Substitutions in a nanobody directed at a Streptomyces OmpR/PhoB-type domain

The starting design was a 114-residue nanobody (VHH), modelled against helices and adjoining loops of an OmpR/PhoB-type domain-containing protein from Streptomyces. All structures, and all verdicts on whether binding rose, fell or held, were computed rather than measured.

Target sequence: MLVARLRALARRAAAVAPPVLAGSDLSLDVAGRVCRRAGARVELTPREFAVLELLARRAGQAVSKTDLLYHAWPDEAVDPNLVEAHVSALRKKVDAAFHRKSLQTVRGIGYRLVDDRERD

Starting nanobody: QVQLQESGGGLVQAGGSLRLSCAASGSISDNDIVGWYRQAPGKQREFVAISADGDTFYAGSVKGRFTISRDNAKNTVYLQMNSLEPEDTAVYYCNVEQGAGAYWGQGTQVTVSA

Predicted starting complex, target first:
Amino acid sequence: MLVARLRALARRAAAVAPPVLAGSDLSLDVAGRVCRRAGARVELTPREFAVLELLARRAGQAVSKTDLLYHAWPDEAVDPNLVEAHVSALRKKVDAAFHRKSLQTVRGIGYRLVDDRERD
Amino acid sequence: QVQLQESGGGLVQAGGSLRLSCAASGSISDNDIVGWYRQAPGKQREFVAISADGDTFYAGSVKGRFTISRDNAKNTVYLQMNSLEPEDTAVYYCNVEQGAGAYWGQGTQVTVSA
Repeated sequence: MLVARLRALARRAAAVAPPVLAGSDLSLDVAGRVCRRAGARVELTPREFAVLELLARRAGQAVSKTDLLYHAWPDEAVDPNLVEAHVSALRKKVDAAFHRKSLQTVRGIGYRLVDDRERD
Repeated sequence: QVQLQESGGGLVQAGGSLRLSCAASGSISDNDIVGWYRQAPGKQREFVAISADGDTFYAGSVKGRFTISRDNAKNTVYLQMNSLEPEDTAVYYCNVEQGAGAYWGQGTQVTVSA
């Protein structure tokens, strides 16, 4: 957990994108719809990108399944299981493939993105 | 681009079973998210079943009665529907999320008579 991360984001003058965790190797370019982990491009579907985007914008905070649904599925009659399915797929793509555990389940609430190279 | 074609719909009496198939024009892998949705007249399309990363998820109204499965060697997704009820009457759509895209079939009609 560290304050240095927010300063780095403010200074890079990067594309208009949600903040990434400072010191993390995960980045999102929202305008370009590009996700990278450890320098490698990670191909995400539109729904996977939308879910990860909100989690990244609120990094370190628990985000409810309801908020994720309204963000990624705004015009559909939907079920929280859609979020569960997409978080499972995201974990494979951005965590398991890189031996990381940055996408956490927060029991009773939803999900949280953290920098797992630091303590919990 | 992936093209999807559903089949196996039809008319069935309540309590009966149907198996829907969705044939994909390209390869389907375990990394792809596959699913079934349905739309009854005058209603929004609603989630039925989804398979992602080896896990399966179901809408509450169909859990225990419907089973999603896939055969990647045949590039096909299935929906086994048991204990059908008139409320299951709808057009059923296959959905595949692959790469940077999401693809839909044209749908197959399922009609469950009382």

Numbering runs sequentially along each chain, not by an antibody scheme. In CDR1, Ile33 lay against target Glu48, His86 and Ala89. CDR2 followed the target helix from Asn81 to Lys92, while framework Gln44 and Phe47 met the preceding loop. In CDR3, Glu97 hydrogen-bonded to target Thr45 and His86. Each candidate carried binder substitutions and was compared with the incumbent, the best design to that point.

The CDR2 substitution p.Phe57Tyr was expected to strengthen binding, and became the incumbent. Tyrosine covered target Asn81, Glu84 and Ala85 as phenylalanine had. Its hydroxyl may suit this polar edge, although the new contacts arose elsewhere: binder Tyr37 hydrogen-bonded to target Arg47 and met Glu76, and binder Gln44 reached target Asp75.

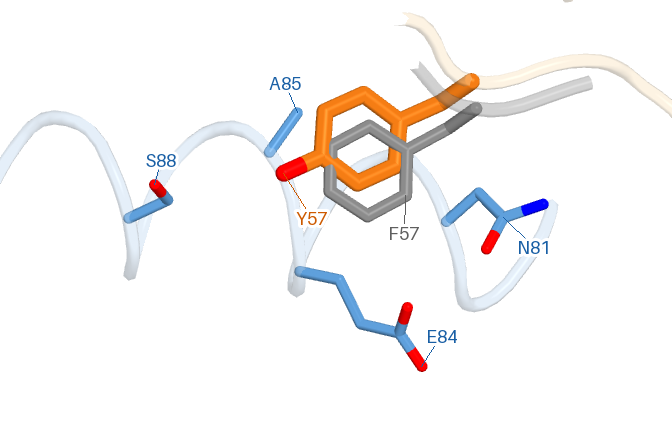
Binder p.Phe57Tyr, with the old side chain gray, the new one orange, and target Asn81, Glu84, Ala85 and Ser88 blue. Throughout, dashed lines are the polar contacts of just the one model drawn; a bond that most other predictions lack is treated as absent in the text.

Predicted affinity with p.Ala100Pro, in CDR3, was essentially unaltered. Alanine had only grazed target residues Glu43 to Pro46. Proline rested against Glu43, apparently too peripheral a contact to matter.

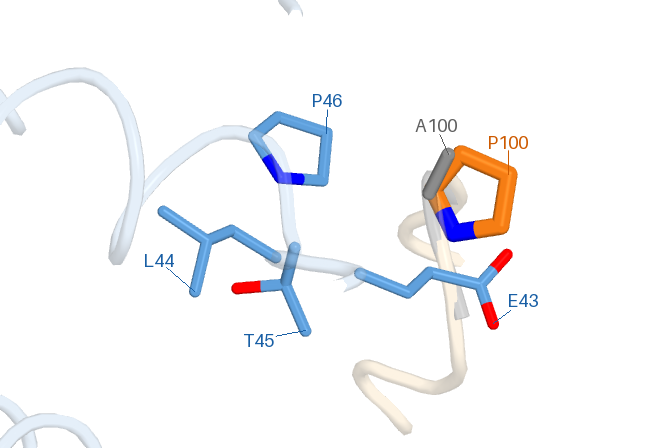
p.Ala100Pro beside target Glu43, Leu44, Thr45 and Pro46.

Following p.Ile33Tyr, the binder was predicted to bind about as tightly as the incumbent. Tyrosine kept contact with target Glu48 and His86, hydrogen-bonded to Glu48 and reached Thr45, but left Ala89. The polar gain may have been offset by the lost nonpolar contact.

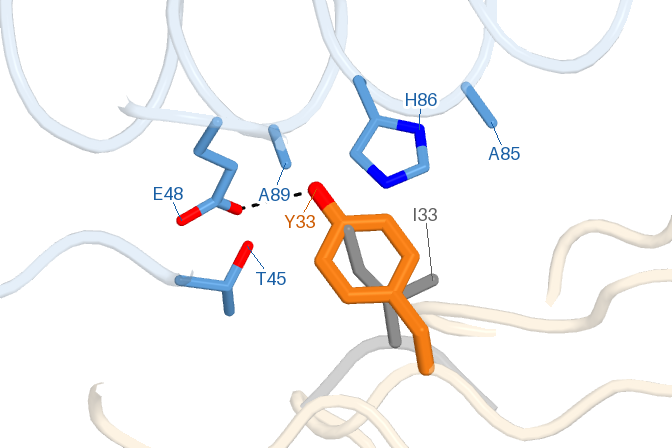
p.Ile33Tyr with target Thr45, Glu48, Ala85, His86 and Ala89.

Against the incumbent, the candidate combining p.Tyr58Asn and p.Asn95Arg had a far looser modelled hold. Arg95 formed a salt bridge with target Glu76, where asparagine had only brushed Arg47. However, position 58 lost its backbone hydrogen bond to target Asn81, and binder Gln44 left target Asp75. Neither substitution could be blamed individually.

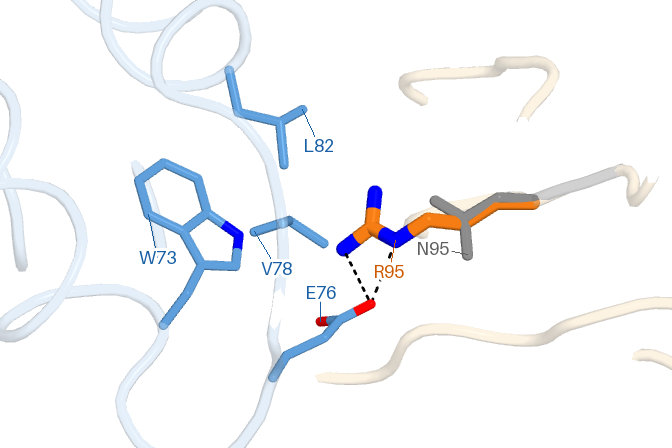
p.Asn95Arg near target Trp73, Glu76, Val78 and Leu82, with the old binder laid onto the new pose.

The computed effect of p.Asp53Glu with p.Asp55Ala, both in CDR2, was neutral. The longer acid preserved the salt bridge to target Lys92. Asp55 had scarcely reached target Ser88, so alanine had little to lose there.

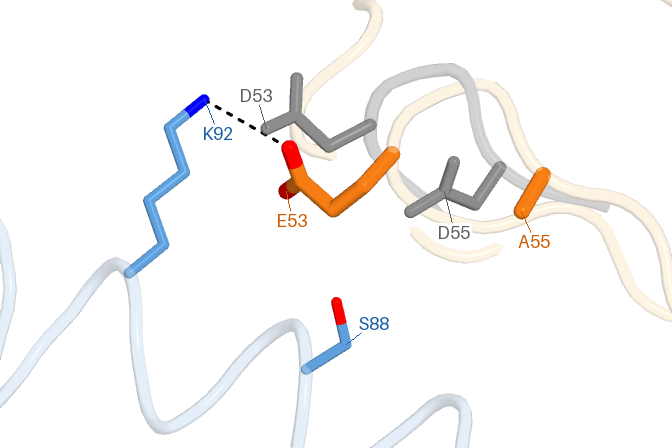
p.Asp53Glu and p.Asp55Ala with target Ser88 and Lys92.

For p.Ala102Met, in CDR3, predicted binding held steady. Methionine lay against target Pro46 and Arg47, whereas alanine had merely approached Pro46. Extra hydrophobic contact at this charged site seemed to offer little.

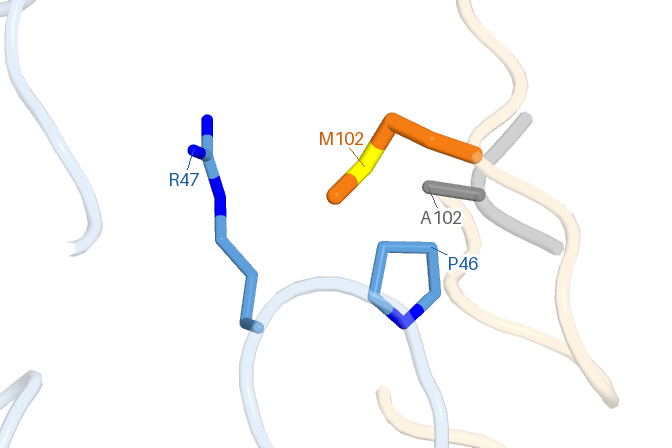
p.Ala102Met beside target Pro46 and Arg47.

Together, p.Tyr57Asn and p.Ala102Gln were expected to weaken binding. Gln102 hydrogen-bonded to target Arg47, but binder Tyr37 lost its own bond to that residue. The short Asn57 kept only target Asn81, giving up Glu84 and Ala85. Reduced coverage of the helix was a plausible cause, though it was not isolated.

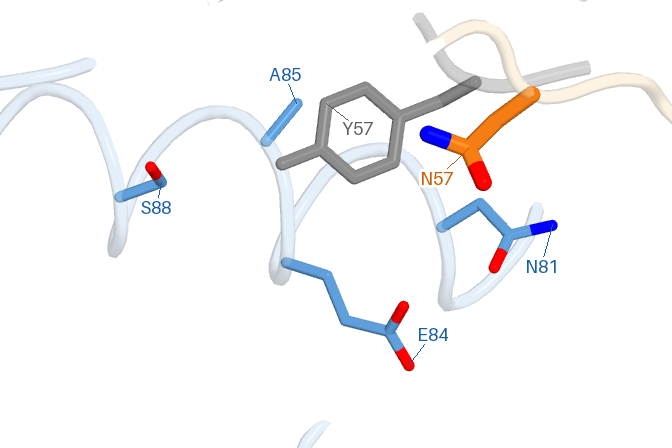
p.Tyr57Asn with target Asn81, Glu84, Ala85 and Ser88.

Modelled affinity for p.Tyr58Arg was about the same as the incumbent's. The hydrogen bond to target Asn81 survived, consistent with its being made by the backbone. Since it had vanished in the Asn58 candidate, its persistence with every side chain could not be assumed.

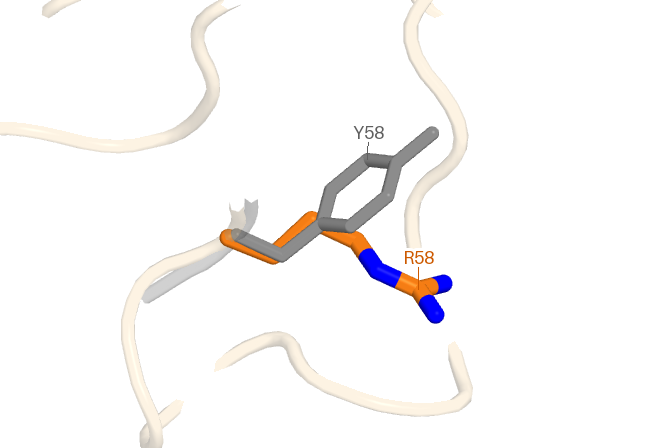
p.Tyr58Arg, with no target residue close enough to be drawn.

After p.Glu97Asp and p.Ala102Ile, the binder was predicted to bind far less tightly. Ile102 met target Pro46 and Arg47, much as methionine had. Asp97 still hydrogen-bonded to target Thr45 and gained a bond to the Arg47 backbone, but no longer reached His86. The shorter acid was the likelier cause, although the pairing left this unproven.

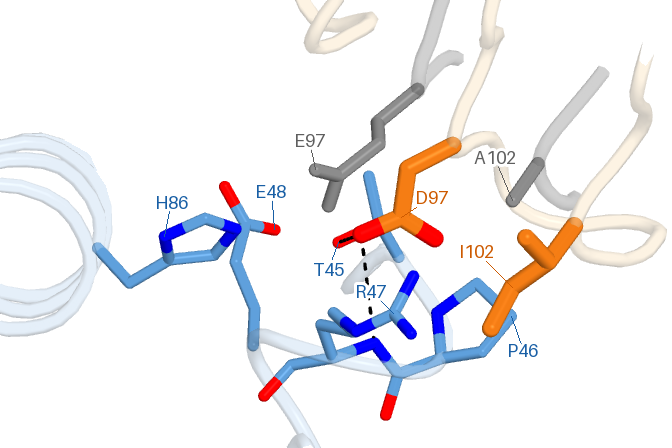
p.Glu97Asp and p.Ala102Ile with target Thr45, Pro46, Arg47, Glu48 and His86.

With p.Ile33Val and p.Ile50Trp, the computed hold on the target was far looser, and no reliable binding arrangement emerged. Ile50 had sat against target Ala85, where tryptophan might not fit, while valine shortened the side chain facing target Glu48, His86 and Ala89. Their contributions could not be separated.

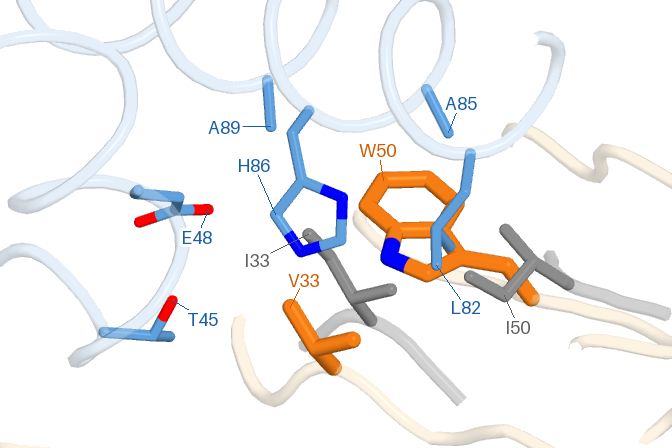
p.Ile33Val and p.Ile50Trp with target Thr45, Glu48, Leu82, Ala85, His86 and Ala89.

The predicted effect of p.Asp53Ser with p.Tyr57Lys was neutral. Ser53 exchanged the salt bridge to target Lys92 for a hydrogen bond to the Ser88 backbone. Lys57 left target Ala85 but kept Asn81 and paired with the charge of Glu84. An aromatic ring at 57 therefore appeared dispensable in this combination.

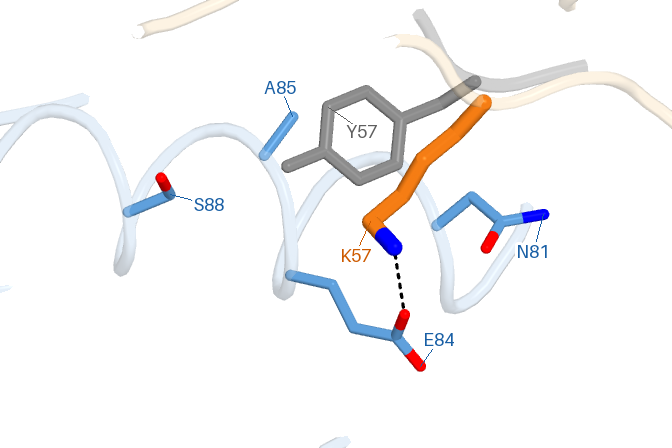
p.Tyr57Lys with target Asn81, Glu84, Ala85 and Ser88.

For p.Ile33Val combined with p.Asp53Ala, modelled binding held. Valine withdrew to the fringe of target Glu48, His86 and Ala89, and Ala53 traded the Lys92 salt bridge for contact with target Ser88. Tolerance of valine here pointed to Trp50 as the likelier problem in the earlier pair.

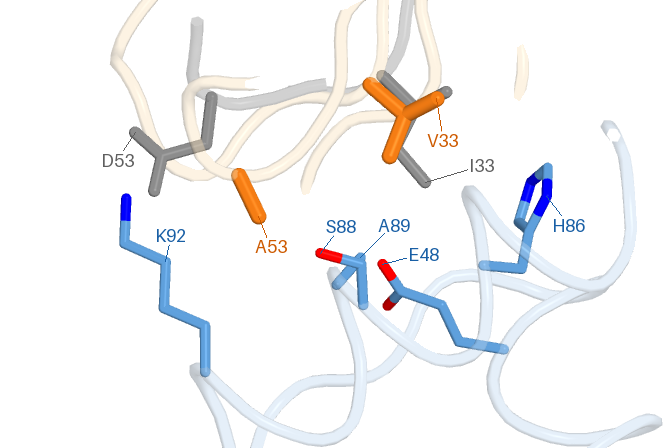
p.Ile33Val and p.Asp53Ala with target Glu48, His86, Ser88, Ala89 and Lys92.

The substitution p.Glu97Leu was expected to weaken binding greatly, and the complex could not be modelled with confidence. Leucine is similar in size to glutamate but cannot hydrogen-bond through its side chain to target Thr45 or His86, suggesting that this site depended on polar bonding.

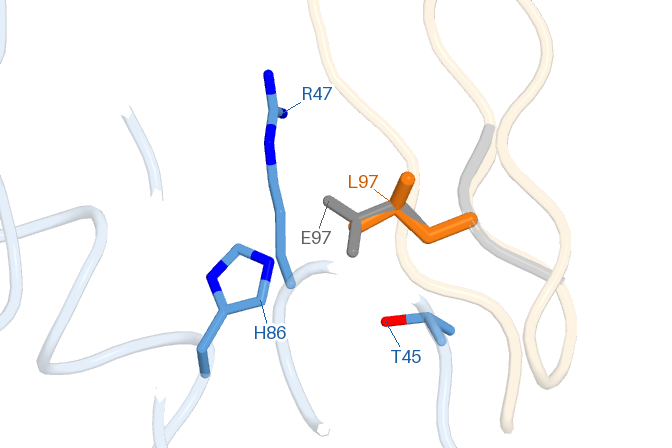
p.Glu97Leu laid onto the earlier design's pose, with target Thr45, Arg47 and His86.

Predicted affinity with p.Tyr57Phe and p.Ala59Pro was little altered. The restored phenylalanine covered target Asn81, Glu84 and Ala85 as before, and Pro59 only skirted Asp79 and Asn81. Either proline compensated or the hydroxyl's advantage was modest; the contacts did not settle which.

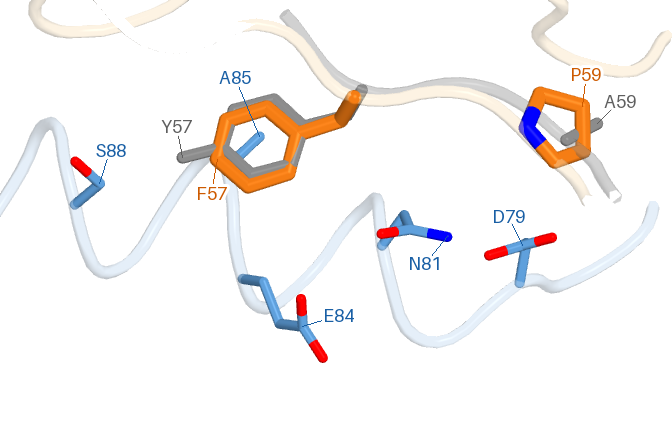
p.Tyr57Phe and p.Ala59Pro with target Asp79, Asn81, Glu84, Ala85 and Ser88.

Following p.Asp53Ala alone, the binder was predicted to bind more tightly, and this candidate became the incumbent. Alanine gave up the salt bridge to target Lys92 and settled against Ser88. An exposed salt bridge may barely repay the cost of shedding water, though the contacts did not fully explain the gain. By comparison, Val33 appeared to have cancelled this benefit earlier, and Ser53 had shown none when paired with Lys57.

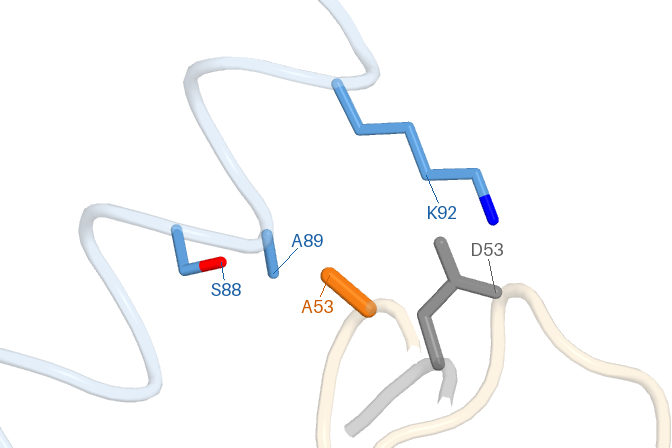
p.Asp53Ala beside target Ser88, Ala89 and Lys92.

Against this incumbent, p.Gly99Tyr with p.Ala102Glu gave a firmer modelled hold, and both were carried forward. Tyr99 replaced glycine's backbone hydrogen bond to target Thr45 with a bond to Arg41 and contact with Glu43. Glu102 formed a salt bridge with target Arg47. Binder Asn31 also engaged target Lys93, and binder Ala53 shifted from target Ser88 to Lys92. The gain belonged to the pair.

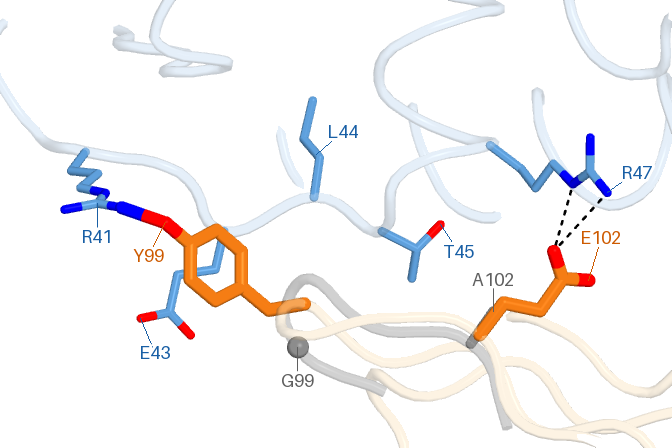
p.Gly99Tyr and p.Ala102Glu with target Arg41, Glu43, Leu44, Thr45 and Arg47.

The computed effect of p.Glu97Thr was strongly detrimental, leaving no dependable pose. Threonine is polar but uncharged and probably too short to span target Thr45 and His86. Taken with the leucine and aspartate candidates, this suggested a need for both reach and hydrogen bonding.

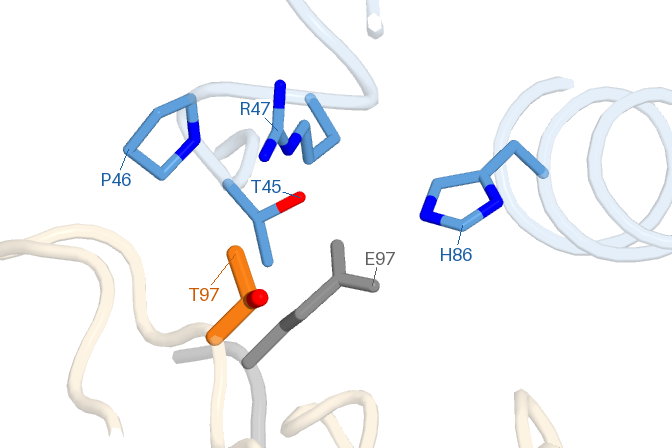
p.Glu97Thr with target Thr45, Pro46, Arg47 and His86.

For p.Glu102Trp, predicted binding worsened. The salt bridge to target Arg47 disappeared, and the large ring made only glancing contact with that residue. As methionine had also added nothing over alanine, complementary charge seemed more useful here than bulk.

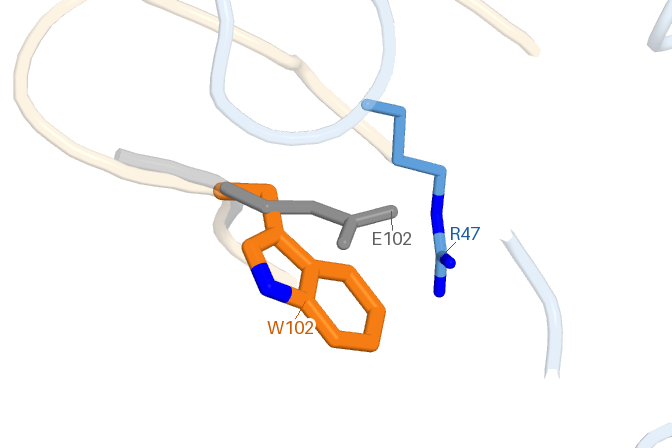
p.Glu102Trp beside target Arg47.

Together, p.Tyr58Arg and p.Tyr99His were expected to leave binding about unchanged. Arg58 again kept the backbone hydrogen bond to target Asn81. His99 stayed against target Glu43 and exchanged the Arg41 bond for one to the Leu44 backbone, suggesting that either polar ring could serve.

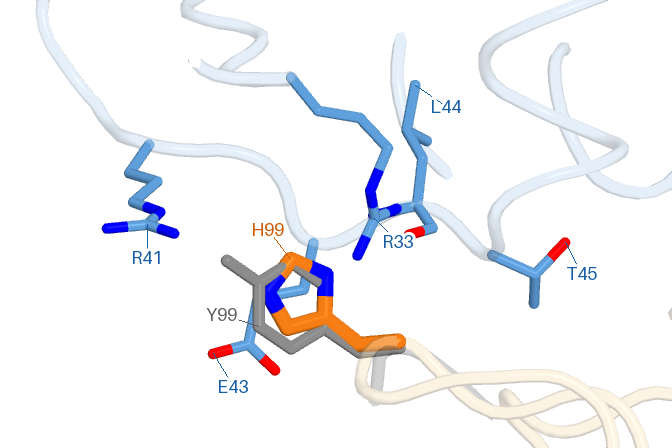
p.Tyr99His with target Arg33, Arg41, Glu43, Leu44 and Thr45.

The best design overall carried p.Asp53Ala, p.Phe57Tyr, p.Gly99Tyr and p.Ala102Glu. It was predicted to bind far better than the starting design, with a confidently modelled interface.

Final nanobody: QVQLQESGGGLVQAGGSLRLSCAASGSISDNDIVGWYRQAPGKQREFVAISAAGDTYYAGSVKGRFTISRDNAKNTVYLQMNSLEPEDTAVYYCNVEQYAGEYWGQGTQVTVSA

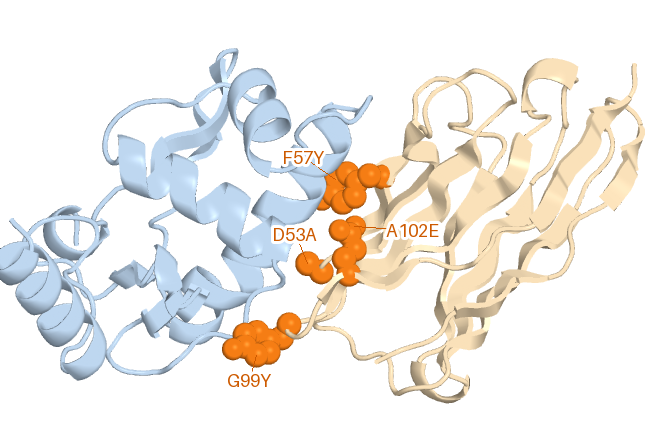
The final complex, with the target pale blue, the binder pale orange and side chains that differ from the start as orange spheres.

Above all, the predictions favored glutamate at binder position 97, bridging target Thr45 and His86. Around it, they favored an acid at 102 facing target Arg47, and tyrosine or histidine at 99 against target Glu43. Along the target helix, they favored tyrosine at 57 over Asn81, Glu84 and Ala85, a preserved backbone bond from 58 to Asn81, and alanine rather than an acid at 53, near Lys92. Binder Ile33, Phe47 and Ile50 supplied hydrophobic packing, with tyrosine also tolerated at 33.

The predictions argued against shorter or nonpolar side chains at 97 and against tryptophan at 102. Less certainly, because they were tested only in pairs, they disfavored tryptophan at 50, asparagine at 57, and Asn58 together with Arg95. An added salt bridge or extra bulk did not by itself guarantee better predicted binding.